The binder covers a largely helical surface of an HTH hxlR-type domain-containing protein from Paenibacillaceae. Aromatic and aliphatic side chains make up much of this surface, interspersed with histidines and lysines, and the adjoining loops add asparagines and backbone groups available for hydrogen bonding.

Target sequence: MFEETEETNRICNNAIAEVLNVIGFKWAFLVIGHLSYGAQRFNQLRRSLNNVSTQSLTVILRNLEEQGVVRREVFATVPVTVEYSLTDKGKDFVNVLKEMHRWGLAWKERPDDAEPDEKLLKEASI

Starting design, a minibinder of 68 residues: SNIIDRLEAEIMEVVNDPSLSAREQGIKILKVQARFLQENPEMTTYQLIALYFMYADKVDEVARAAQQ

This is the structural model for those sequences.
Amino acid sequence: MFEETEETNRICNNAIAEVLNVIGFKWAFLVIGHLSYGAQRFNQLRRSLNNVSTQSLTVILRNLEEQGVVRREVFATVPVTVEYSLTDKGKDFVNVLKEMHRWGLAWKERPDDAEPDEKLLKEASI
Amino acid sequence: SNIIDRLEAEIMEVVNDPSLSAREQGIKILKVQARFLQENPEMTTYQLIALYFMYADKVDEVARAAQQ
């Protein structure tokens, strides 16, 4: 009977897969970004994303909800109101994006053909 | 590329607009990026990541302000 090592590995693999699923959706960064400023209705968010297709936004939001990143709330108004917001997990995911940015900026020039960039070493620049 | 240069120019216009709060700048930068992403469907995963990096300092500033 194996100990918890096999279950621990399975939990770690699932956690990595969740991160990759969020990163793998082209629009996910922008959805998370807009929702960090507050809850939005579907069409409000769609307009914020330059009228991205309803089909694309529906798929993105369903996946983010399944990952526990986005919360969908239904209000009994007339007509029914649906709002999307970040969960605590979704707000914490912003830190993953920040770290990807710091890592990418630090290593934007490959070591093999890298030249020292004193501006980049002193402060981040575009 | 010309896409990245145009995006940077529009982001810098937002950053340099003295009438916008940090919150307004962050929201407007995200809207500019959404428009560019939609208008340039040939954008690769690499260009998507580069797009994110071009506004990350502004996103960090807005995220820090939102914690208050």
């Amino acid at each position: 009977m194996f100990e918890e090592t096999e279950e621990t590995n399975r939990i770690c693999n699932n956690a990595i897969a969740e991160v990759l699923n969020v990163i793998g959706f082209k629009w996910a960064f922008l959805v998370i970004g807009h929702l960090s400023y507050g809850a939005q209705r579907f069409n409000q968010l769609r307009r914020s994303l330059n009228n991205v297709s309803t089909q694309s936004l529906t798929v993105i939001l369903r996946n983010l909800e399944e990952q526990g990143v986005v919360r969908r709330e239904v209000f009994a108004t007339v007509p029914v109101t649906v709002e999307y917001s970040l969960t605590d997990k979704g707000k914490d995911f912003v830190n993953v994006l920040k770290e990807m940015h710091r890592w990418g900026l630090a290593w934007k020039e490959r070591p093999d053909d890298a030249e020292p960039d004193e501006k980049l070493l002193k402060e981040a620049s575009i | 590329s010309n896409i990245i240069d145009r995006l940077e120019a529009e982001i810098m216009e937002v950053v340099n607009d003295p009438s916008l709060s940090a919150r307004e700048q962050g929201i407007k930068i995200l809207k500019v990026q959404a428009r560019f992403l939609q208008e340039n469907p040939e954008m690769t995963t690499y260009q998507l990541i580069a797009l994110y990096f071009m506004y990350a300092d502004k996103v960090d500033e807005v995220a820090r302000a939102a914690q208050q």

In the starting complex, helix 2 of the binder lies across the target from Y37 and H34 to W27 and the loop around N50, while helix 3 meets target F29, K98 and H101. Each design below makes one change to the running best, which is initially the starting design, and is compared with it. All structures and effects described here are computed predictions, and none rests on a binding measurement.

## Design 1: I27K

Binder I27, in helix 2, rests against the ring of target Y37 and is changed to lysine. Predicted affinity is lower, and the change is dropped. The variant cannot be placed reliably on the target, so its contacts are unknown. A compact hydrophobic side chain probably suits the tyrosine ring better than a flexible, charged one at this position.

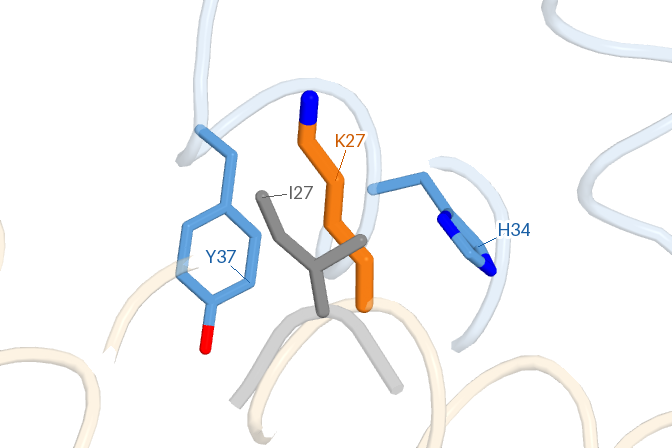
I27K near target H34 and Y37, with the old side chain in gray, the new one in orange and target residues in blue. The close-ups each come from a single predicted structure, whose polar contacts are dashed; only those that persist from model to model count as bonds in the text.

## Design 2: L30Q

Glutamine replaces binder L30, a helix 2 residue that lies against target G33, H34 and Y37. Predicted binding is much weaker, so leucine stays. No dependable binding arrangement emerges. Because glycine has no side chain, G33 plausibly leaves a hollow that leucine fills, and an amide placed there would give up water without necessarily finding hydrogen-bond partners.

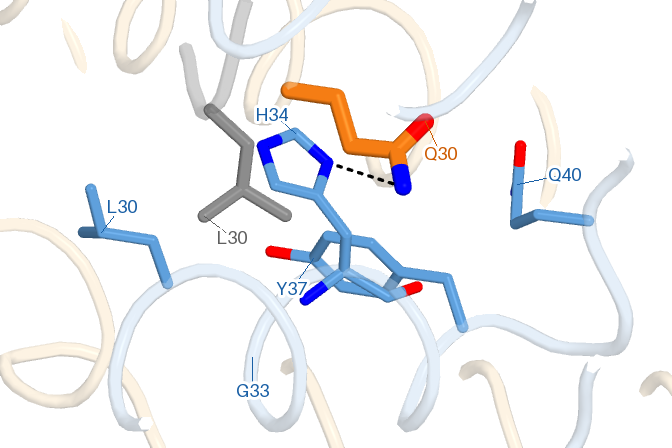
Binder L30Q with target L30, G33, H34, Y37 and Q40.

## Design 3: Y52F

Binder Y52, in helix 3, has no consistent contact with the target in the starting design, and phenylalanine removes only its hydroxyl group. The change is predicted to be deleterious and is not kept. The variant's position on the target is uncertain. The hydroxyl appears to matter, although the starting contacts do not show why.

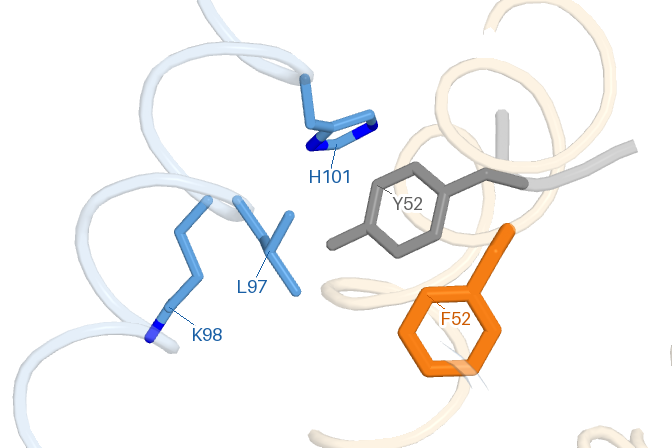
Y52F with target L97, K98 and H101.

## Design 4: L37K

Binder L37, toward the end of helix 2, contacts target K26 and W27 and is changed to lysine. Predicted affinity decreases sharply, and the starting design remains the running best. The modelled complex is too uncertain to assign new contacts. Lysine probably gives poorer nonpolar cover to the tryptophan while bringing a positive charge close to that of target K26.

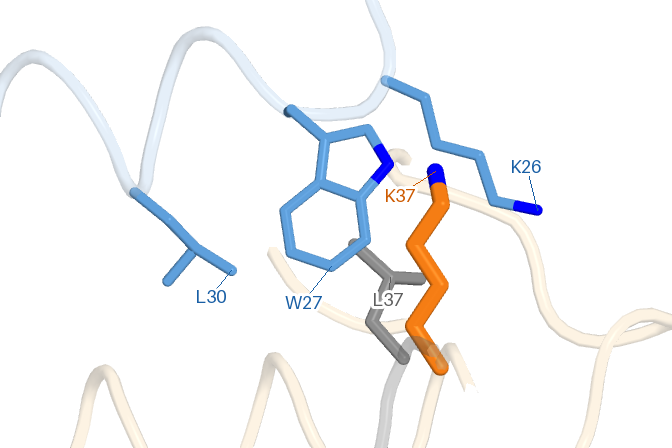
L37K, superimposed on the earlier design's pose, with target K26, W27 and L30.

## Design 5: T45Q

Near the beginning of helix 3, binder T45 makes no sustained contact with the target. With glutamine in its place, the design is predicted to bind more tightly and becomes the running best. Q45 lies against target K26 and F29 and forms hydrogen bonds to the backbone of I23, F25 and F29. The longer, uncharged side chain seems to reach a site that threonine cannot, although this comparison does not separate packing from hydrogen bonding.

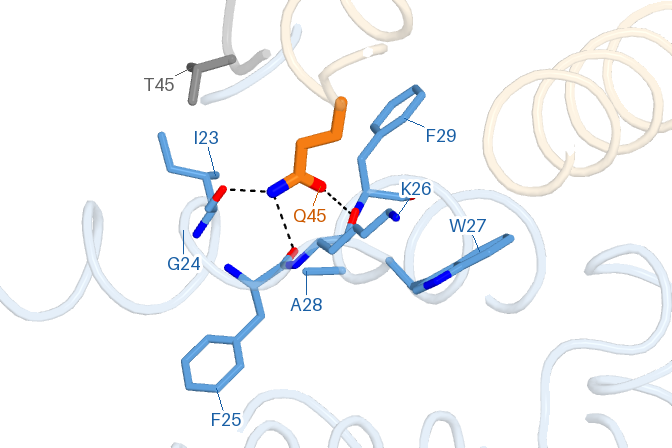
T45Q, with the old binder superimposed on the new pose, beside target residues I23 to F29.

## Design 6: M54K

Lysine replaces binder M54, a helix 3 residue that only grazes target H101. Predicted affinity is higher, and M54K joins T45Q in the running best. The lysine is just as marginally engaged with H101, so the contacts leave the gain unexplained. One possibility is that a side chain with a polar end suits this peripheral position better than methionine.

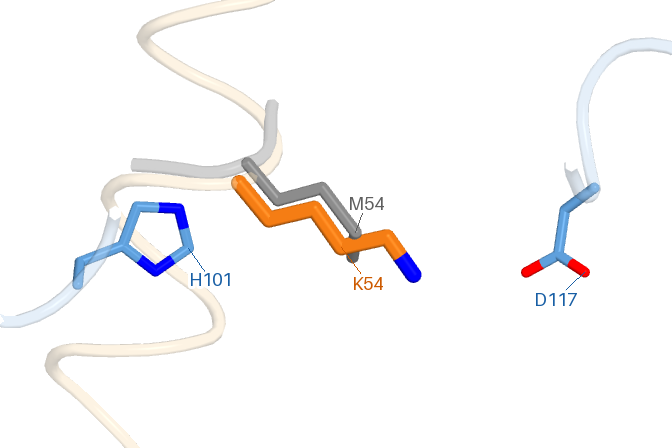
M54K with target H101 and D117.

## Design 7: F53I

In the running best, binder F53 extends from helix 3 onto target V94, L97, K98 and H101. When it is changed to isoleucine, predicted binding is weaker, and phenylalanine is retained. I53 still touches H101 and forms a hydrogen bond to it through the binder backbone, but loses V94, L97 and K98. The shorter, branched side chain apparently cannot span the patch that the ring covers.

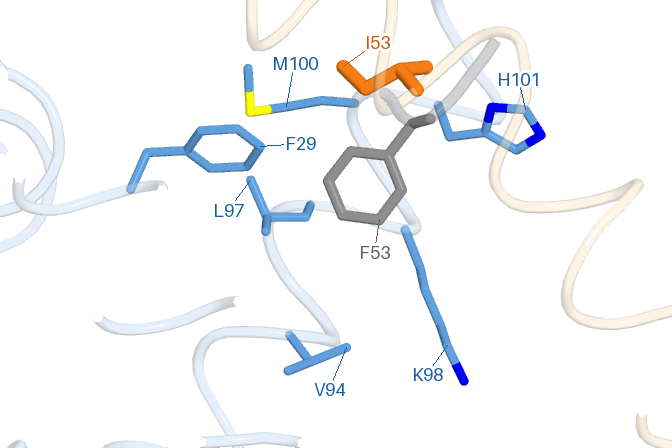
F53I with target F29, V94, L97, K98, M100 and H101.

## Design 8: I11L

Binder I11, in helix 1, has no regular contact with the target and is exchanged for its isomer leucine. The change is predicted to be neutral and is not carried forward. L11 also stays off the interface, and elsewhere the contact between binder L48 and target F29 is lost without evident cost. Similar size and hydrophobicity probably let either residue serve in this helix.

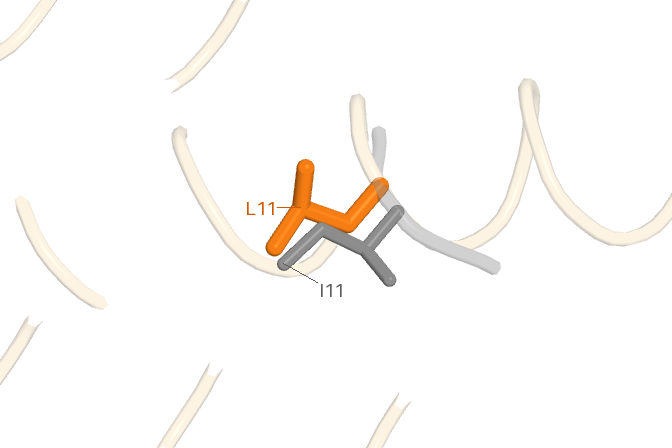
I11L, with no target residue close enough to be drawn.

## Design 9: R23M

Binder R23, in helix 2, lies along target Y37 and forms a hydrogen bond to its backbone. On replacement with methionine, predicted affinity decreases, so arginine stays. M23 preserves the packing against Y37 but has no donor for the hydrogen bond. This suggests that the polar end of arginine contributes something that a long nonpolar chain cannot supply.

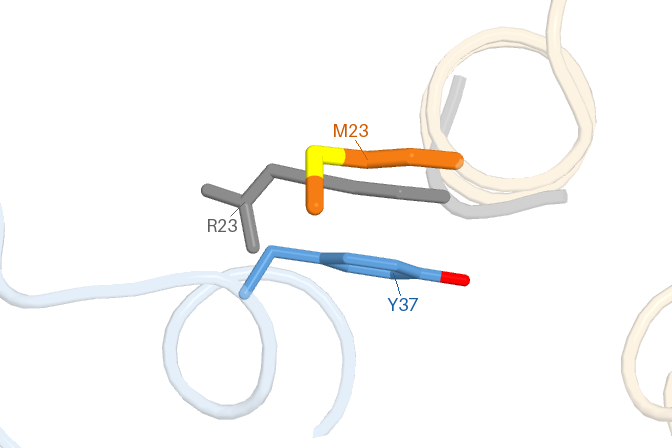
R23M beside target Y37.

## Design 10: Q45M

Methionine replaces binder Q45, which touches target K26 and F29 and bonds to the backbone of I23, F25 and F29. Predicted affinity is essentially unchanged, and the running best keeps glutamine. M45 gives up the hydrogen bonds and sits against I23 and F29. Elsewhere, the backbone of binder P41 gains a hydrogen bond to target K26, and binder I49 loses contact with target L97. Nonpolar packing, perhaps aided by these adjustments, seems able to compensate for the amide, so reach may matter more here than hydrogen bonding.

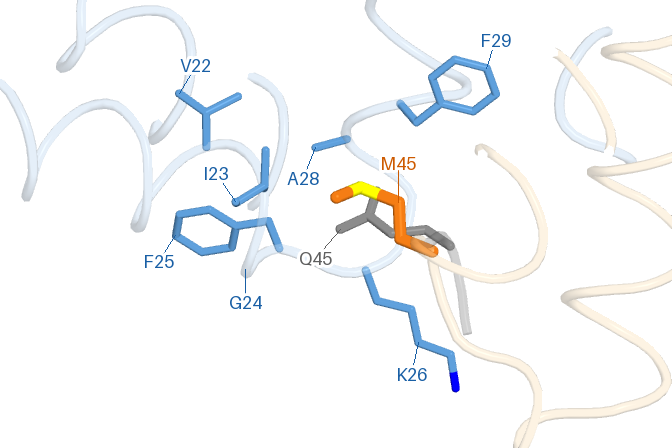
Q45M with nearby target residues, including I23, F25, K26 and F29.

## Design 11: L30I

Binder L30, which now contacts target F29 as well as G33, H34 and Y37, is changed to isoleucine. The design is predicted to bind far more weakly and is set aside. I30 keeps G33, H34 and Y37 but exchanges F29 for target L30, while target H34 meets binder I27 instead of K31. Since the isomers have the same size and similar hydrophobicity, shape is the likely cause: isoleucine branches closer to the backbone and may seat the helix differently.

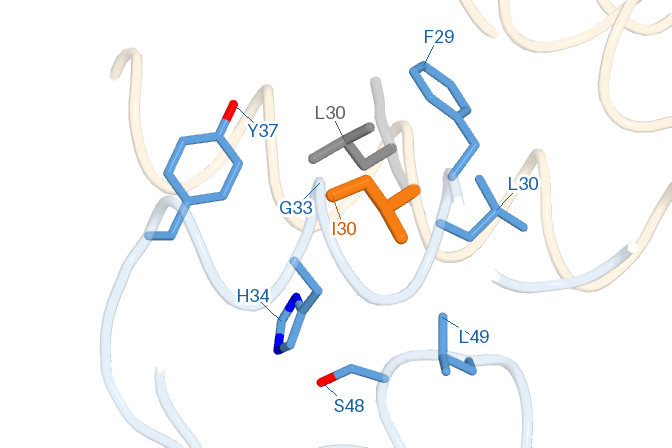
Binder L30I with target F29, L30, G33, H34, Y37, S48 and L49.

## Design 12: F53G

Glycine at binder position 53 removes the entire side chain that covers target V94, L97, K98 and H101. Predicted affinity is lower, and F53 is kept. G53 offers only a backbone hydrogen bond to H101, while binder D60 gains a salt bridge with target K98. As with isoleucine, the added polar contact appears insufficient to replace the broad packing of the ring.

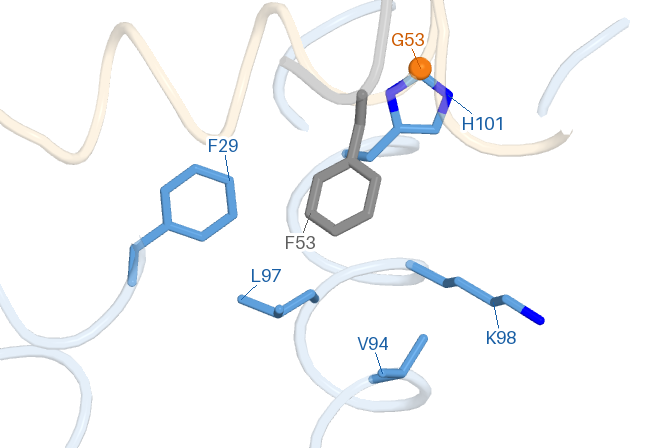
F53G with target F29, V94, L97, K98 and H101.

## Design 13: K54Y

Binder K54, in only glancing contact with target H101, is changed to tyrosine. Predicted binding is about as strong as before, and lysine remains in the running best. Y54 likewise does little more than brush H101. Because an uncharged aromatic residue serves about equally well, positive charge is unlikely to be the sole reason that lysine is favored over methionine.

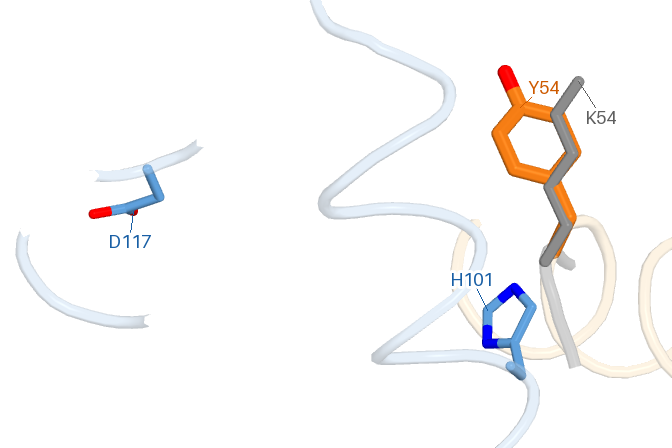
K54Y with target H101 and D117.

## Design 14: A50S

Binder A50, in helix 3, lies at the limit of contact with target H101, and serine adds a hydroxyl to it. The change is predicted to be beneficial and is carried forward with T45Q and M54K. S50 still scarcely meets H101, so no new contact accounts for the result. A small polar group may simply suit the edge of the interface.

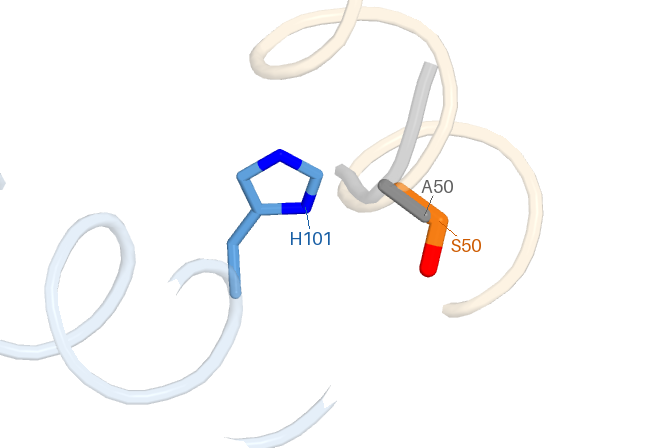
A50S beside target H101.

## Design 15: Q45R

Arginine replaces binder Q45, whose side chain lies by target K26 and F29 and bonds to the backbone of I23, F25 and F29. Predicted affinity is much lower, and glutamine is retained. The variant has no well-defined placement on the target. Given that glutamine and methionine are both accommodated, the guanidinium group is probably too bulky, or too costly to bury near the positive charge of target K26.

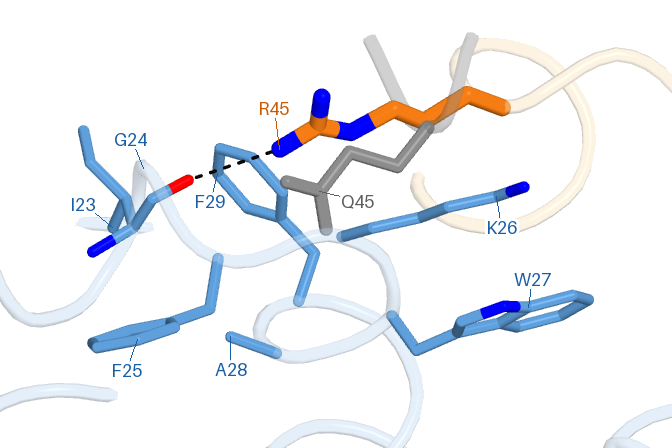
Q45R beside target residues I23 to F29.

## Design 16: L48V

Binder L48, in helix 3, sits against target F29 and L30 and is shortened to valine. The effect is predicted to be neutral, and the running best keeps leucine. V48 reaches the same target residues, and the backbone of binder S50 gains a hydrogen bond to target H101. This position seems to tolerate a smaller aliphatic side chain as long as the packing is preserved.

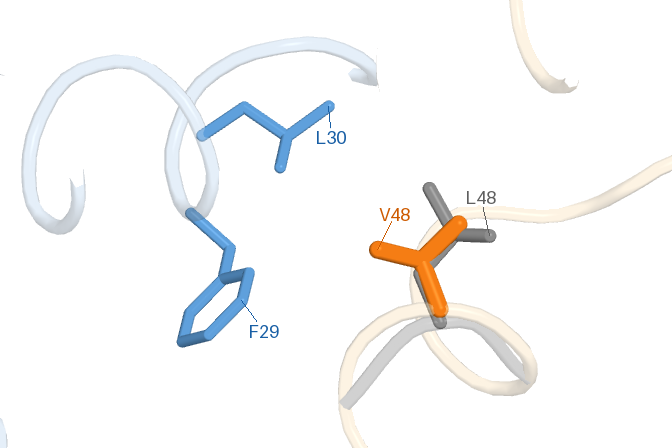
L48V with target F29 and L30.

## Design 17: L30M

Methionine takes the place of binder L30, which is seated among target F29, G33, H34 and Y37. The change is predicted to be strongly deleterious and is discarded. Like isoleucine, M30 retains G33, H34 and Y37 but touches target L30 instead of F29. With polar, differently branched and unbranched replacements all faring badly, the site appears to select the particular shape of leucine.

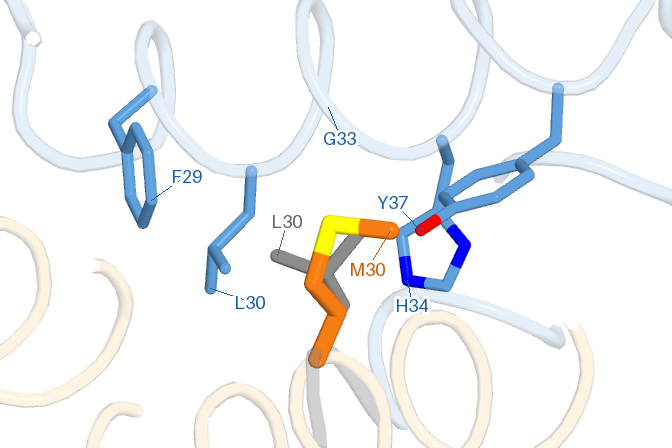
Binder L30M with target F29, L30, G33, H34 and Y37.

## Design 18: L37K

Binder L37, still against target K26 and W27, is changed to lysine, this time in a binder carrying T45Q, A50S and M54K. Predicted binding is again much weaker, and leucine stays. As before, no trustworthy model of the complex results. The changes in helix 3 evidently do not offset the probable cost of placing a charge beside the target's lysine and tryptophan.

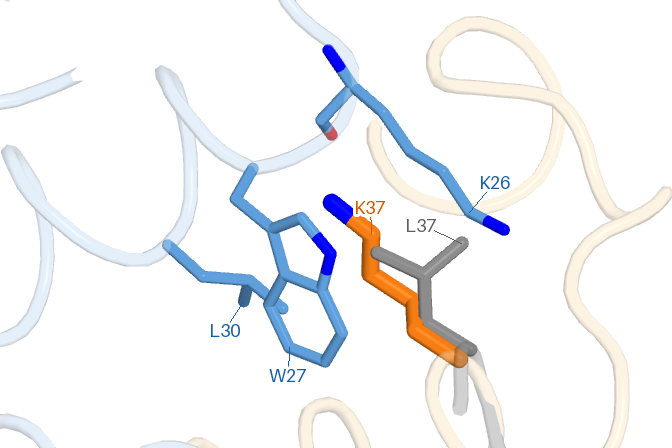
L37K, overlaid on the earlier design's pose, with target K26, W27 and L30.

## Design 19: G26K

Binder G26, in helix 2, makes only marginal contact with target Y37 and is changed to lysine. Predicted affinity increases, and this design becomes the running best. Binder K26 now lies against Y37, probably using the methylene groups of its side chain to cover the ring. Replacing glycine may also stabilize the helix, and the two effects cannot be separated here.

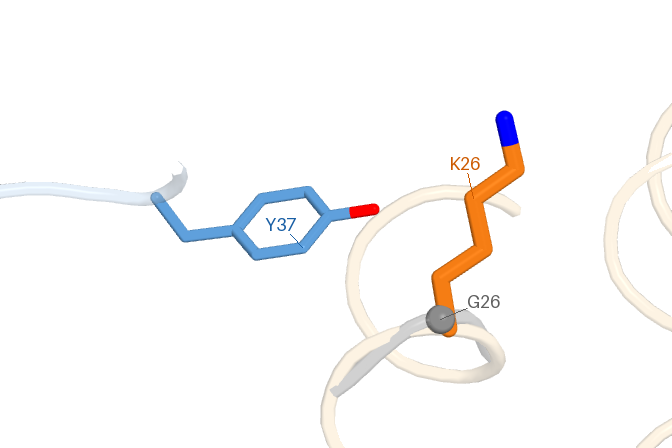
Binder G26K beside target Y37.

## The best design and its interface

The best design overall carries G26K, T45Q, A50S and M54K. It is predicted to bind far more tightly than the starting design, and its interface is modelled with confidence.

Final sequence: SNIIDRLEAEIMEVVNDPSLSAREQKIKILKVQARFLQENPEMTQYQLISLYFKYADKVDEVARAAQQ

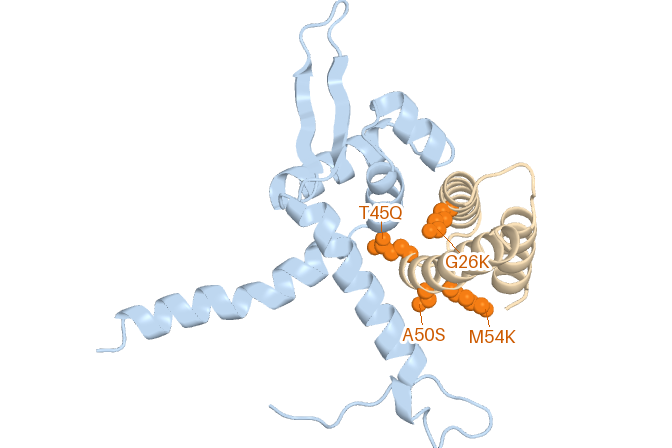
The whole final complex, with the target in pale blue, the binder in pale orange and the side chains that differ from the start as orange spheres.

On binder helix 2, the predictions favor leucine at position 30, over target G33 and its neighbors, and leucine at position 37, against target K26 and W27. They also favor surrounding target Y37 with an arginine at 23 that bonds to its backbone, a long side chain such as lysine at 26, and a hydrophobic residue at 27. Binder K31, A34, R35 and Q38 extend the interface toward target S48, L49 and N50, but their preferences are untested.

On helix 3, the predictions favor a long, uncharged side chain at position 45, either glutamine or methionine, reaching target I23 and F29. Phenylalanine is preferred at 53, across target L97, K98 and H101, and tyrosine at 52, which in the final model touches target F29 and forms a hydrogen bond to Y37. Leucine and valine both serve at 48, while the untested Y46 and I49 add contacts with target I23, F29 and L97. At the periphery, serine at 50 and lysine or tyrosine at 54 are favored for reasons the contacts do not reveal.

The predictions argue against lysine at binder position 27, methionine at 23, removal of the hydroxyl at 52 and a smaller side chain at 53. They argue most strongly against lysine at 37, arginine at 45 and every tested substitute for leucine at 30, even those of similar size and hydrophobicity.